The target is an iron-sulfur cluster biosynthesis family protein from Finegoldia, or possibly one domain of it.

Target sequence: MIEVRLANNKDEKILKKFNLKMEEIVGNFCFIYIADLKPKGYSLITTEGTRANISDFKLEEDDSSKLFFLKSIGMNLRDFGIEEFYDNNGLVKSFFSNQGKIDFNLLFRGSCNDL

Starting minibinder sequence: MGYKVKRFRRFFRGKLINLKAYIFEDGDIIISIDDDNRLYVRAKDKDEVEKSIEFALERQDELNE

Predicted starting complex, target first:
């Protein structure tokens, strides 16, 4: 059973597993990917106004799972009023033909040029 | 948008809980608690939806404890 959720102040053990500190989730979004109650990965999202950027993305899973993780992140960001989503560091560039900006419509359709 | 949203309700431990299903064009289904944007549970297809709902309800309750 796969869940994606925001990290909170009770997740110190999970953050230590990923070599993350609590201060890294203050002022940022930290998403955790969990499979069968075992943490498998995370993503750090920095925001400025209505813009968001993937500052870190670590998930040792197949492309279908990575895409699900990205969709969950995107939905959450949209619910928080984010209008523009970026991958300035190319961390998920294998899923999109355009570097830098992630098109929410393409993301939610599951249209990946490299899959 | 590349998904549809269906809202529905379940009783869980004496409370009526509002949920959402995000139904994507590629067949993915994501279950979340309405008005709680912290937790997303994957249902690989329609056959996993009820199991995923029960899991989401249990996990949300545990996270709130």
């Amino acid at each position: 059973m796969i869940e994606v959720r925001l990290a909170n102040n009770k997740d110190e053990k999970i953050l230590k597993k990923f070599n993350l500190k609590m201060e890294e989730i203050v002022g940022n979004f930290c998403f955790i990917y969990i499979a069968d109650l075992k943490p498998k990965g995370y993503s750090l999202i920095t925001t400025e106004g209505t813009r968001a950027n993937i500052s870190d993305f670590k998930l040792e899973e197949d492309d279908s799972s990575k895409l699900f993780f990205l969709k969950s992140i995107g939905m959450n960001l949209r619910d928080f009023g984010i209008e523009e989503f970026y991958d300035n560091n190319g961390l998920v560039k294998s899923f999109f033909s355009n570097q830098g900006k992630i098109d929410f419509n393409l993301l939610f359709r599951g249209s990946c040029n490299d899959l | 948008m590349g998904y549809k949203v269906k809202r529905f309700r379940r009783f869980f431990r004496g409370k009526l809980i509002n949920l959402k299903a995000y139904i994507f064009e590629d067949g993915d289904i994501i279950i979340s608690i309405d008005d709680d944007n912290r937790l997303y549970v994957r249902a690989k297809d329609k056959d996993e939806v009820e199991k995923s709902i029960e899991f989401a309800l249990e996990r949300q309750d545990e996270l709130n404890e």

All structures here were predicted, and every verdict on binding was computed from their interfaces rather than measured.

## Candidate 1: Y22W + R59K + E65D

In the starting binder, Y22 lay against the target's M75, and the backbone of E65 hydrogen-bonded to the target's K10. The binder's helical R59 formed a salt bridge with target E3 and touched L37, close to the like charge of target R5.

With all three swaps, predicted binding was weaker. W22 and D65 kept the old contacts, while K59 held the salt bridge but lost target L37. The lysine's shorter reach may have mattered, though the swaps could not be judged separately.

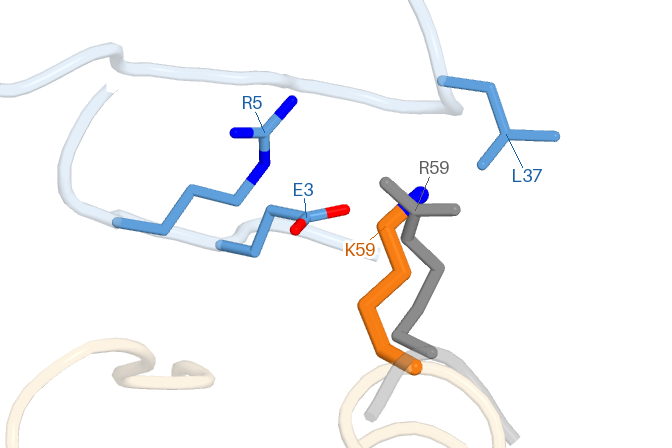
R59K beside target E3, R5 and L37, with the old side chain in gray, the new one in orange and target residues in blue. Here and below, any dashes link polar atoms that lie close in one sampled model; a bond that most other predictions lack is treated as absent in the text.

## Candidate 2: E25F

The binder's E25 sat in a loop and only grazed the target's R109.

The predicted effect of phenylalanine was strongly negative, and the binder could no longer be placed with confidence. So faint a contact hardly explained this. Perhaps the loop needed a polar residue, or the acid helped to offset nearby positive charge.

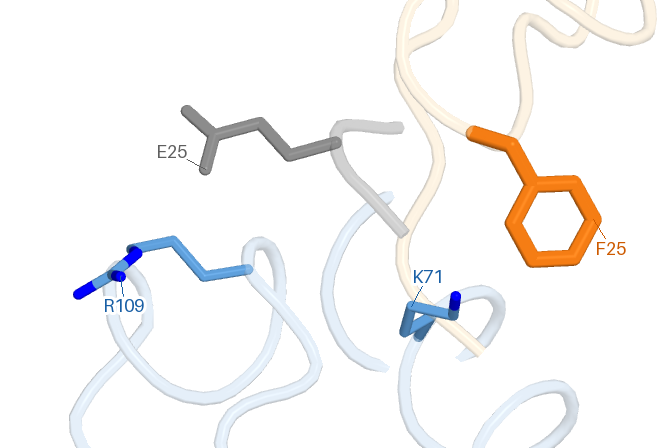
E25F, overlaid on the earlier design's pose, with target K71 and R109.

## Candidate 3: F24M + N37S + E65F

F24, on the binder's second strand, rested on target K71, M75 and F108. The binder's loop residue N37 touched target F80 and made a backbone hydrogen bond to N76, while its terminal E65 bonded to target K10.

Predicted binding was essentially unchanged, and the starting sequence remained the best design so far. M24 reached only target F108, S37 kept its bond and shifted to target D79, and F65 gave up the bond to target K10. Either the lost contacts mattered little, or gains such as the binder's R38 settling on target L6 offset them.

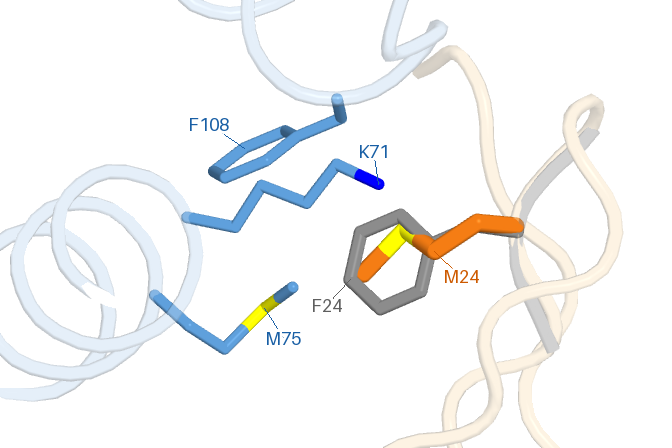
F24M with target K71, M75 and F108.

## Candidate 4: I30F

I30, on the binder's third strand, packed against F68 in a target helix.

The swap made predicted binding weaker, even though F30 touched target K71 and M75 as well as F68. A rigid ring may have been too bulky between the binder's sheet and this helix, where touching more residues need not mean fitting better.

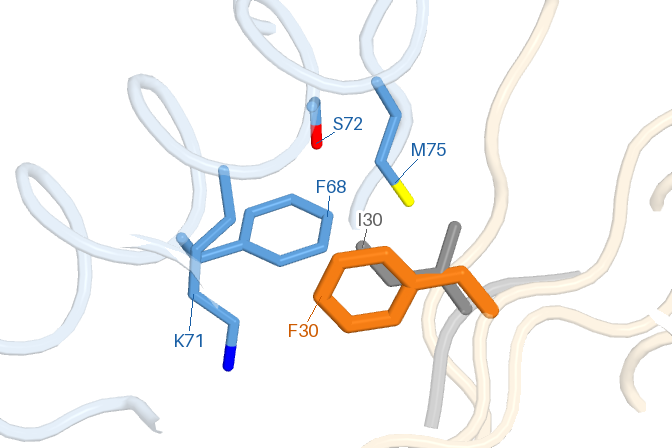
I30F among target F68, K71, S72 and M75.

## Candidate 5: K51E

This swap reversed the charge of K51, a residue in the binder's helix that leaned on the target's M1.

The predicted effect was neutral. E51 touched the same methionine, suggesting that the contact relied on the side chain's carbon stem more than on its charged tip.

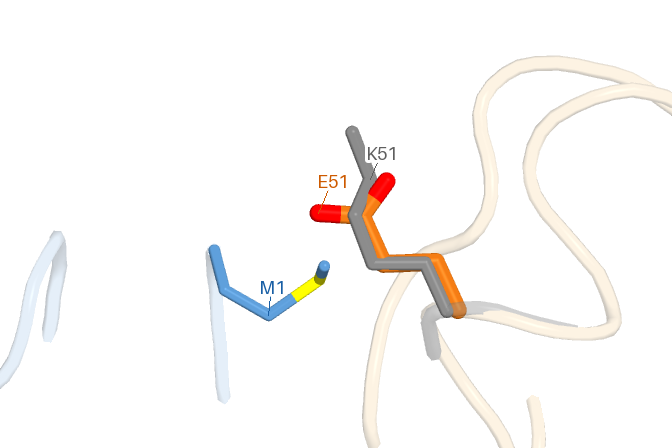
K51E next to target M1.

## Candidate 6: I30W

The binder's I30, still in contact with target F68, was replaced by tryptophan.

Predicted binding came out weaker. W30 spread over target F68, K71, S72 and M75, but the binder's neighboring F24 lost its hold on target K71, M75 and F108. Together with I30F, this suggested that the site lacked room for an aromatic ring.

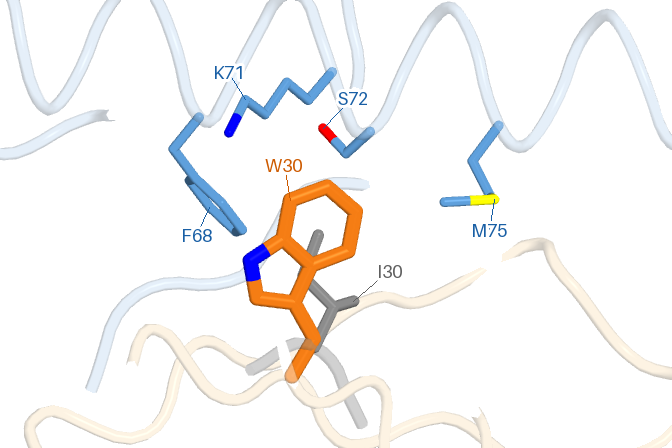
I30W among target F68, K71, S72 and M75.

## Candidate 7: L39A + S52R + R59F

L39, on the binder's fourth strand, lay across target E3 and R5. In the binder's helix, S52 barely reached target M1, and R59 paired with target E3 and touched L37.

Predicted binding was far weaker, and no reliable bound arrangement emerged. The swaps trimmed a packing side chain, put a long charged residue in place of a small one and removed a salt-bridge partner. Any of these could have disturbed the fit against the target's first strand.

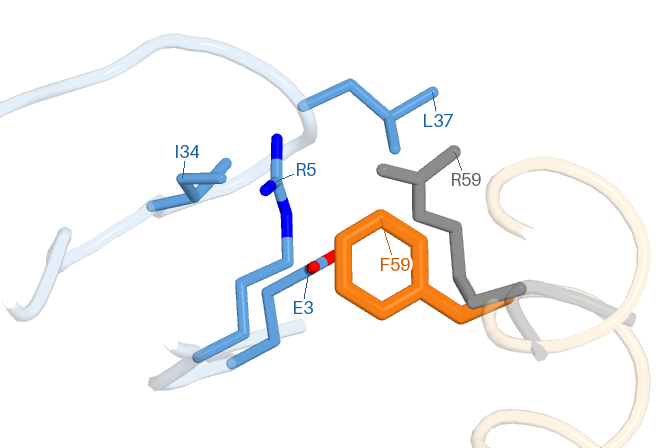
R59F, overlaid on the earlier design's pose, with target E3, R5, I34 and L37.

## Candidate 8: N37G + R42V + K51E

The binder's N37 touched target N76 and F80, and its K51 touched target M1. Its fourth-strand R42 paired backbone to backbone with target I2, packed on I2 and F68, and hydrogen-bonded to S64.

The candidate left predicted binding about where it had been. G37 had no steady contact and E51 stayed on target M1. V42 lost the bond to target S64 but preserved the strand pairing and packing, which probably mattered more than arginine's polar tip.

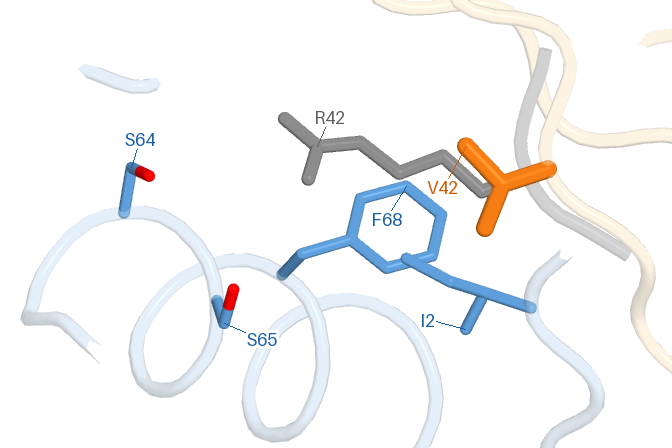
R42V with target I2, S64, S65 and F68.

## Candidate 9: I31V

I31, on the binder's third strand, had no steady contact with the target.

With valine there, predicted binding was stronger, and this candidate became the best design so far. V31 made no steady contact either, but the binder's adjacent I30 now also reached target K71 and S72. Neighboring side chains on a strand point to opposite faces, so removing a little bulk behind the sheet may have let its binding face settle against the target helix.

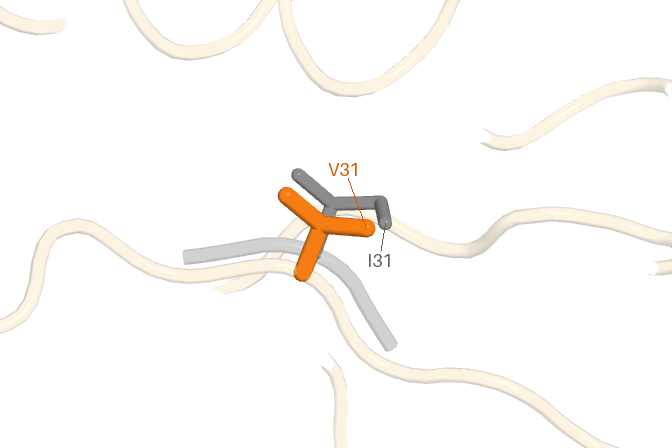
I31V, with no target residue close enough to be drawn.

## Candidate 10: F55Y

In the design carrying I31V, the binder's helical F55 packed on target M1 and E3.

Adding a hydroxyl had a positive predicted effect, and F55Y joined I31V in the best design so far. Y55 retained the packing, touched target L37 and hydrogen-bonded to E3. Tyrosine probably suited this partly polar patch because its ring covered the methionine while its hydroxyl met the glutamate.

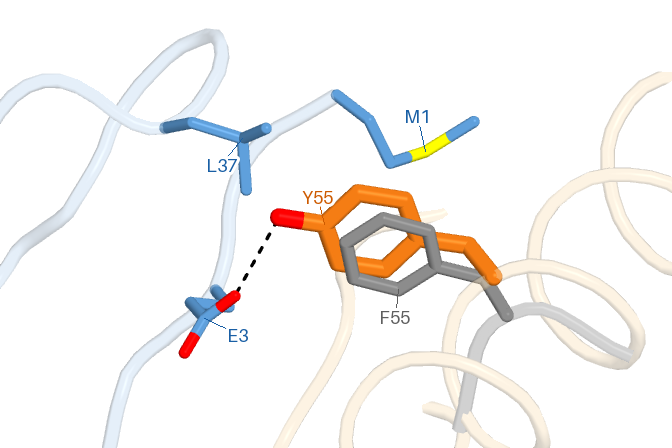
F55Y with target M1, E3 and L37.

## Candidate 11: D28L

D28, on the binder's third strand, lay against the target's K71 and formed a salt bridge with it.

Predicted binding hardly moved, so the swap was not kept. L28 only brushed the lysine, and small gains and losses appeared elsewhere. The salt bridge seemed dispensable, perhaps because the binder's D26 also paired with target K71.

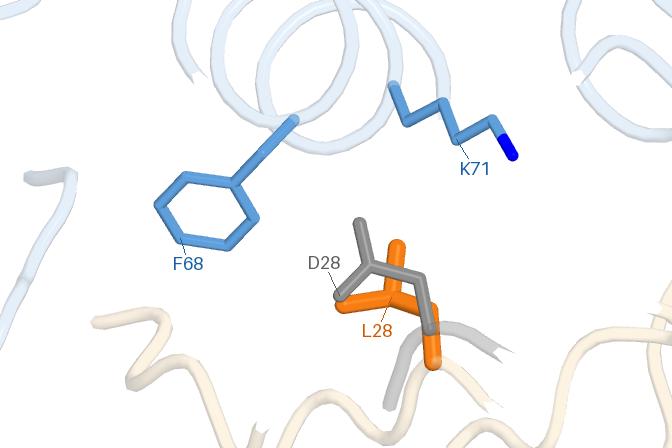
D28L near target F68 and K71.

## Candidate 12: R38E + V41H + R42W

The binder's loop residue R38 skimmed target V4, R5, L6 and N76. On its fourth strand, V41 touched target M1, while R42 paired with target I2 and contacted F68 and S64.

The combined predicted effect was strongly negative. E38 gained a backbone bond to target L6, H41 moved from target M1 to E3, and W42 kept the strand pairing while packing on target I2, S64, S65 and F68. The binder's Y55, however, lost its hydrogen bond to target E3. Histidine may have intruded on that pairing, or tryptophan may have crowded the strand, but neither was tested alone.

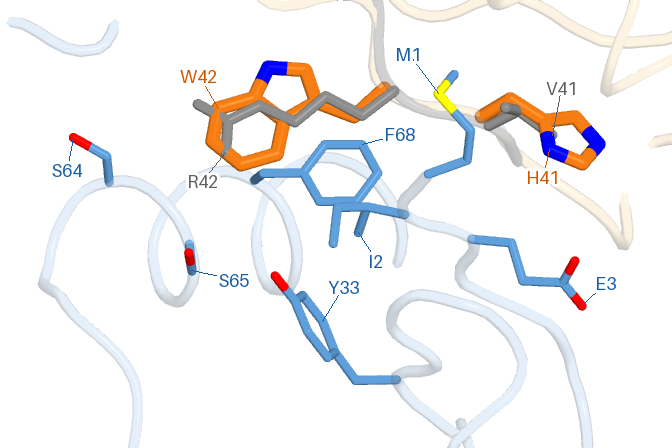
R42W and V41H with target M1, I2, E3, Y33, S64, S65 and F68.

## Candidate 13: D26E + R38K + Y40Q

The binder's D26 formed a salt bridge from its loop to target K71, and its R38 had only glancing contacts. Its fourth-strand Y40 paired with the backbone of target V4 and packed on V4, S72 and N76.

No clear change in predicted binding followed. Neither E26 nor the binder's D28 now bridged to target K71. However, K38 bonded to the backbone of target L6, and Q40 kept the strand pairing while hydrogen-bonding to target S72. These new bonds may have balanced the losses.

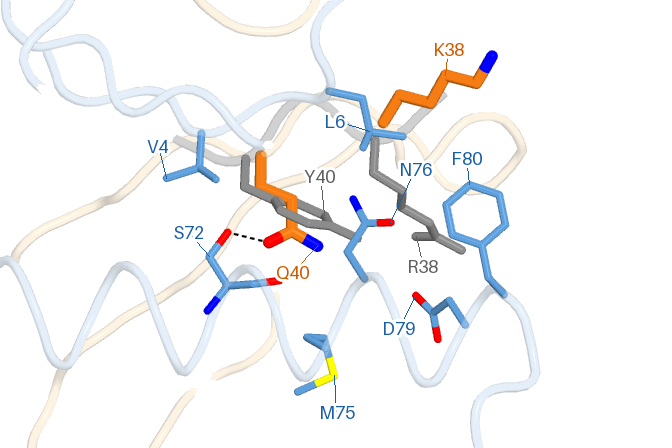
Y40Q and R38K with target V4, L6, S72, M75, N76, D79 and F80.

## Candidate 14: K51E

The charge reversal at the binder's K51, which still touched target M1, was repeated in the design carrying I31V + F55Y.

Once again the predicted effect was negligible. E51 maintained the contact, supporting the idea that the sign of the charge mattered little here.

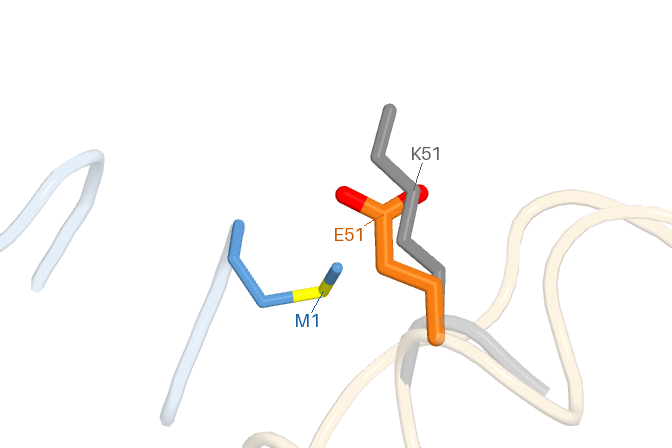
K51E beside target M1.

## Candidate 15: M1L + F24L + L39H

The binder's own M1 lay just within reach of target N105. Its F24 rested on target K71, M75 and F108, and its L39 on target E3 and R5.

This combination gave weaker predicted binding. L1 made only faint contacts, H39 touched the same residues as before, and L24 no longer reached target F108. Losing that aromatic partner or making position 39 more polar could have been responsible, though the swaps were not separated.

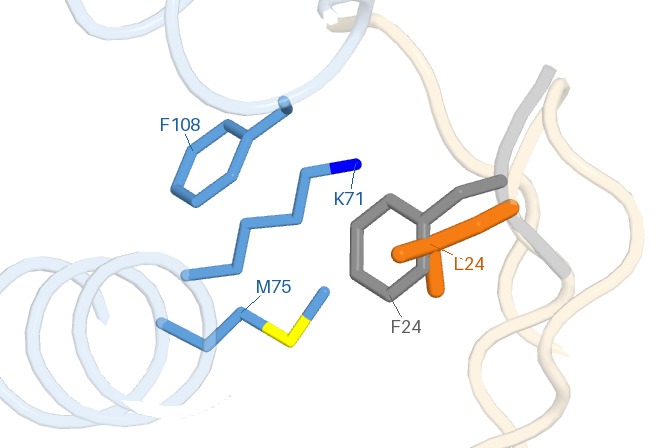
F24L with target K71, M75 and F108.

## Candidate 16: D28L + S32Q + R38P

The binder's D28 was salt-bridged to target K71, and S32, on the same strand, had no steady target contact. The binder's R38, just ahead of its fourth strand, lightly touched target V4, R5, L6 and N76.

Predicted binding became stronger, and all three swaps entered the best design so far. L28 packed on target F68 and K71, Q32 just reached target D79, and P38 made only slight contacts. Because D28L alone had been neutral, the gain seemed to need at least one of the other swaps. Proline may have stiffened the approach to the pairing strand, but the contacts did not settle the cause.

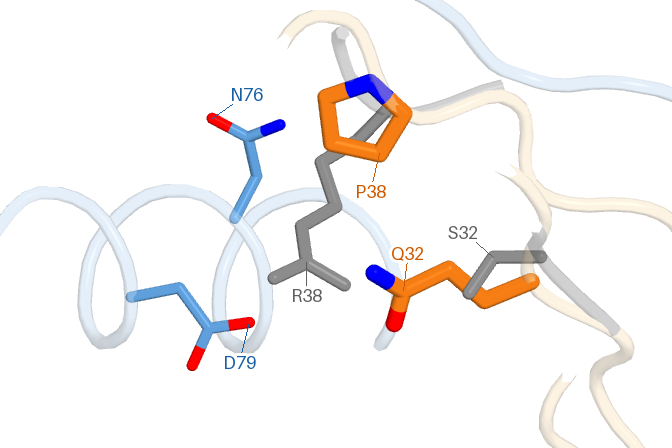
R38P and S32Q near target N76 and D79.

## Candidate 17: Y55V

The binder's Y55 packed on target M1 and E3 and hydrogen-bonded to E3.

Valine left predicted binding much weaker. V55 touched only target M1, and although the binder's R59 now packed on target M1 and E3, this did not make up the loss. The short side chain probably could not fill the ring's space, and it had no hydroxyl to offer the glutamate.

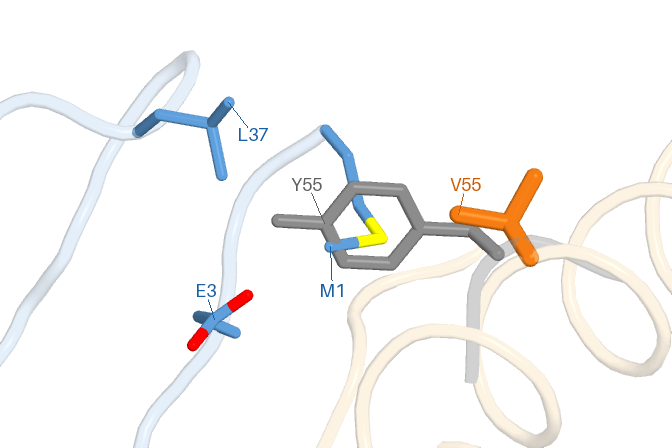
Y55V with target M1, E3 and L37.

## What the predictions favor

The best design overall was candidate 16, carrying D28L + I31V + S32Q + R38P + F55Y. Its modelled interface was confident, and its predicted binding was far stronger than that of the starting binder.

Final sequence: MGYKVKRFRRFFRGKLINLKAYIFEDGLIIVQIDDDNPLYVRAKDKDEVEKSIEYALERQDELNE

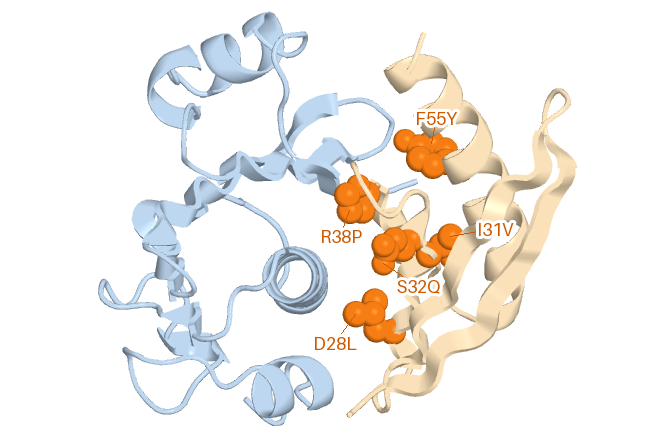
The final complex, with the target in pale blue, the binder in pale orange and the side chains that differ from the start as orange spheres.

The predictions favored a binder that paired with the target's first strand, through the backbones of binder positions 40 and 42 against target V4 and I2. That pairing survived several changes of side chain. Beside it, the clearest preference was at binder position 55, where tyrosine covered target M1 and bonded to E3, phenylalanine did less well, and valine did far worse than tyrosine. The binder's L39 and R59 also met target E3, and every candidate that changed either had weaker predicted binding, though always with other swaps present.

Against the target helix bearing F68, K71 and M75, the predictions favored a mostly hydrophobic face of moderate bulk. The binder's Y22, F24, L28 and I30 supplied it, with F24 and Y3 reaching target F108. Isoleucine suited position 30 better than either aromatic tried, and valine was preferred behind it at 31. Q32 and P38 were supported only as a group with L28, while the charge at binder position 51 and the salt bridges to target K71 appeared negotiable.

The changes to avoid, on these predictions, were a large ring at binder position 30, phenylalanine at 25, a small side chain such as valine at 55, and the combination R38E + V41H + R42W along the pairing strand.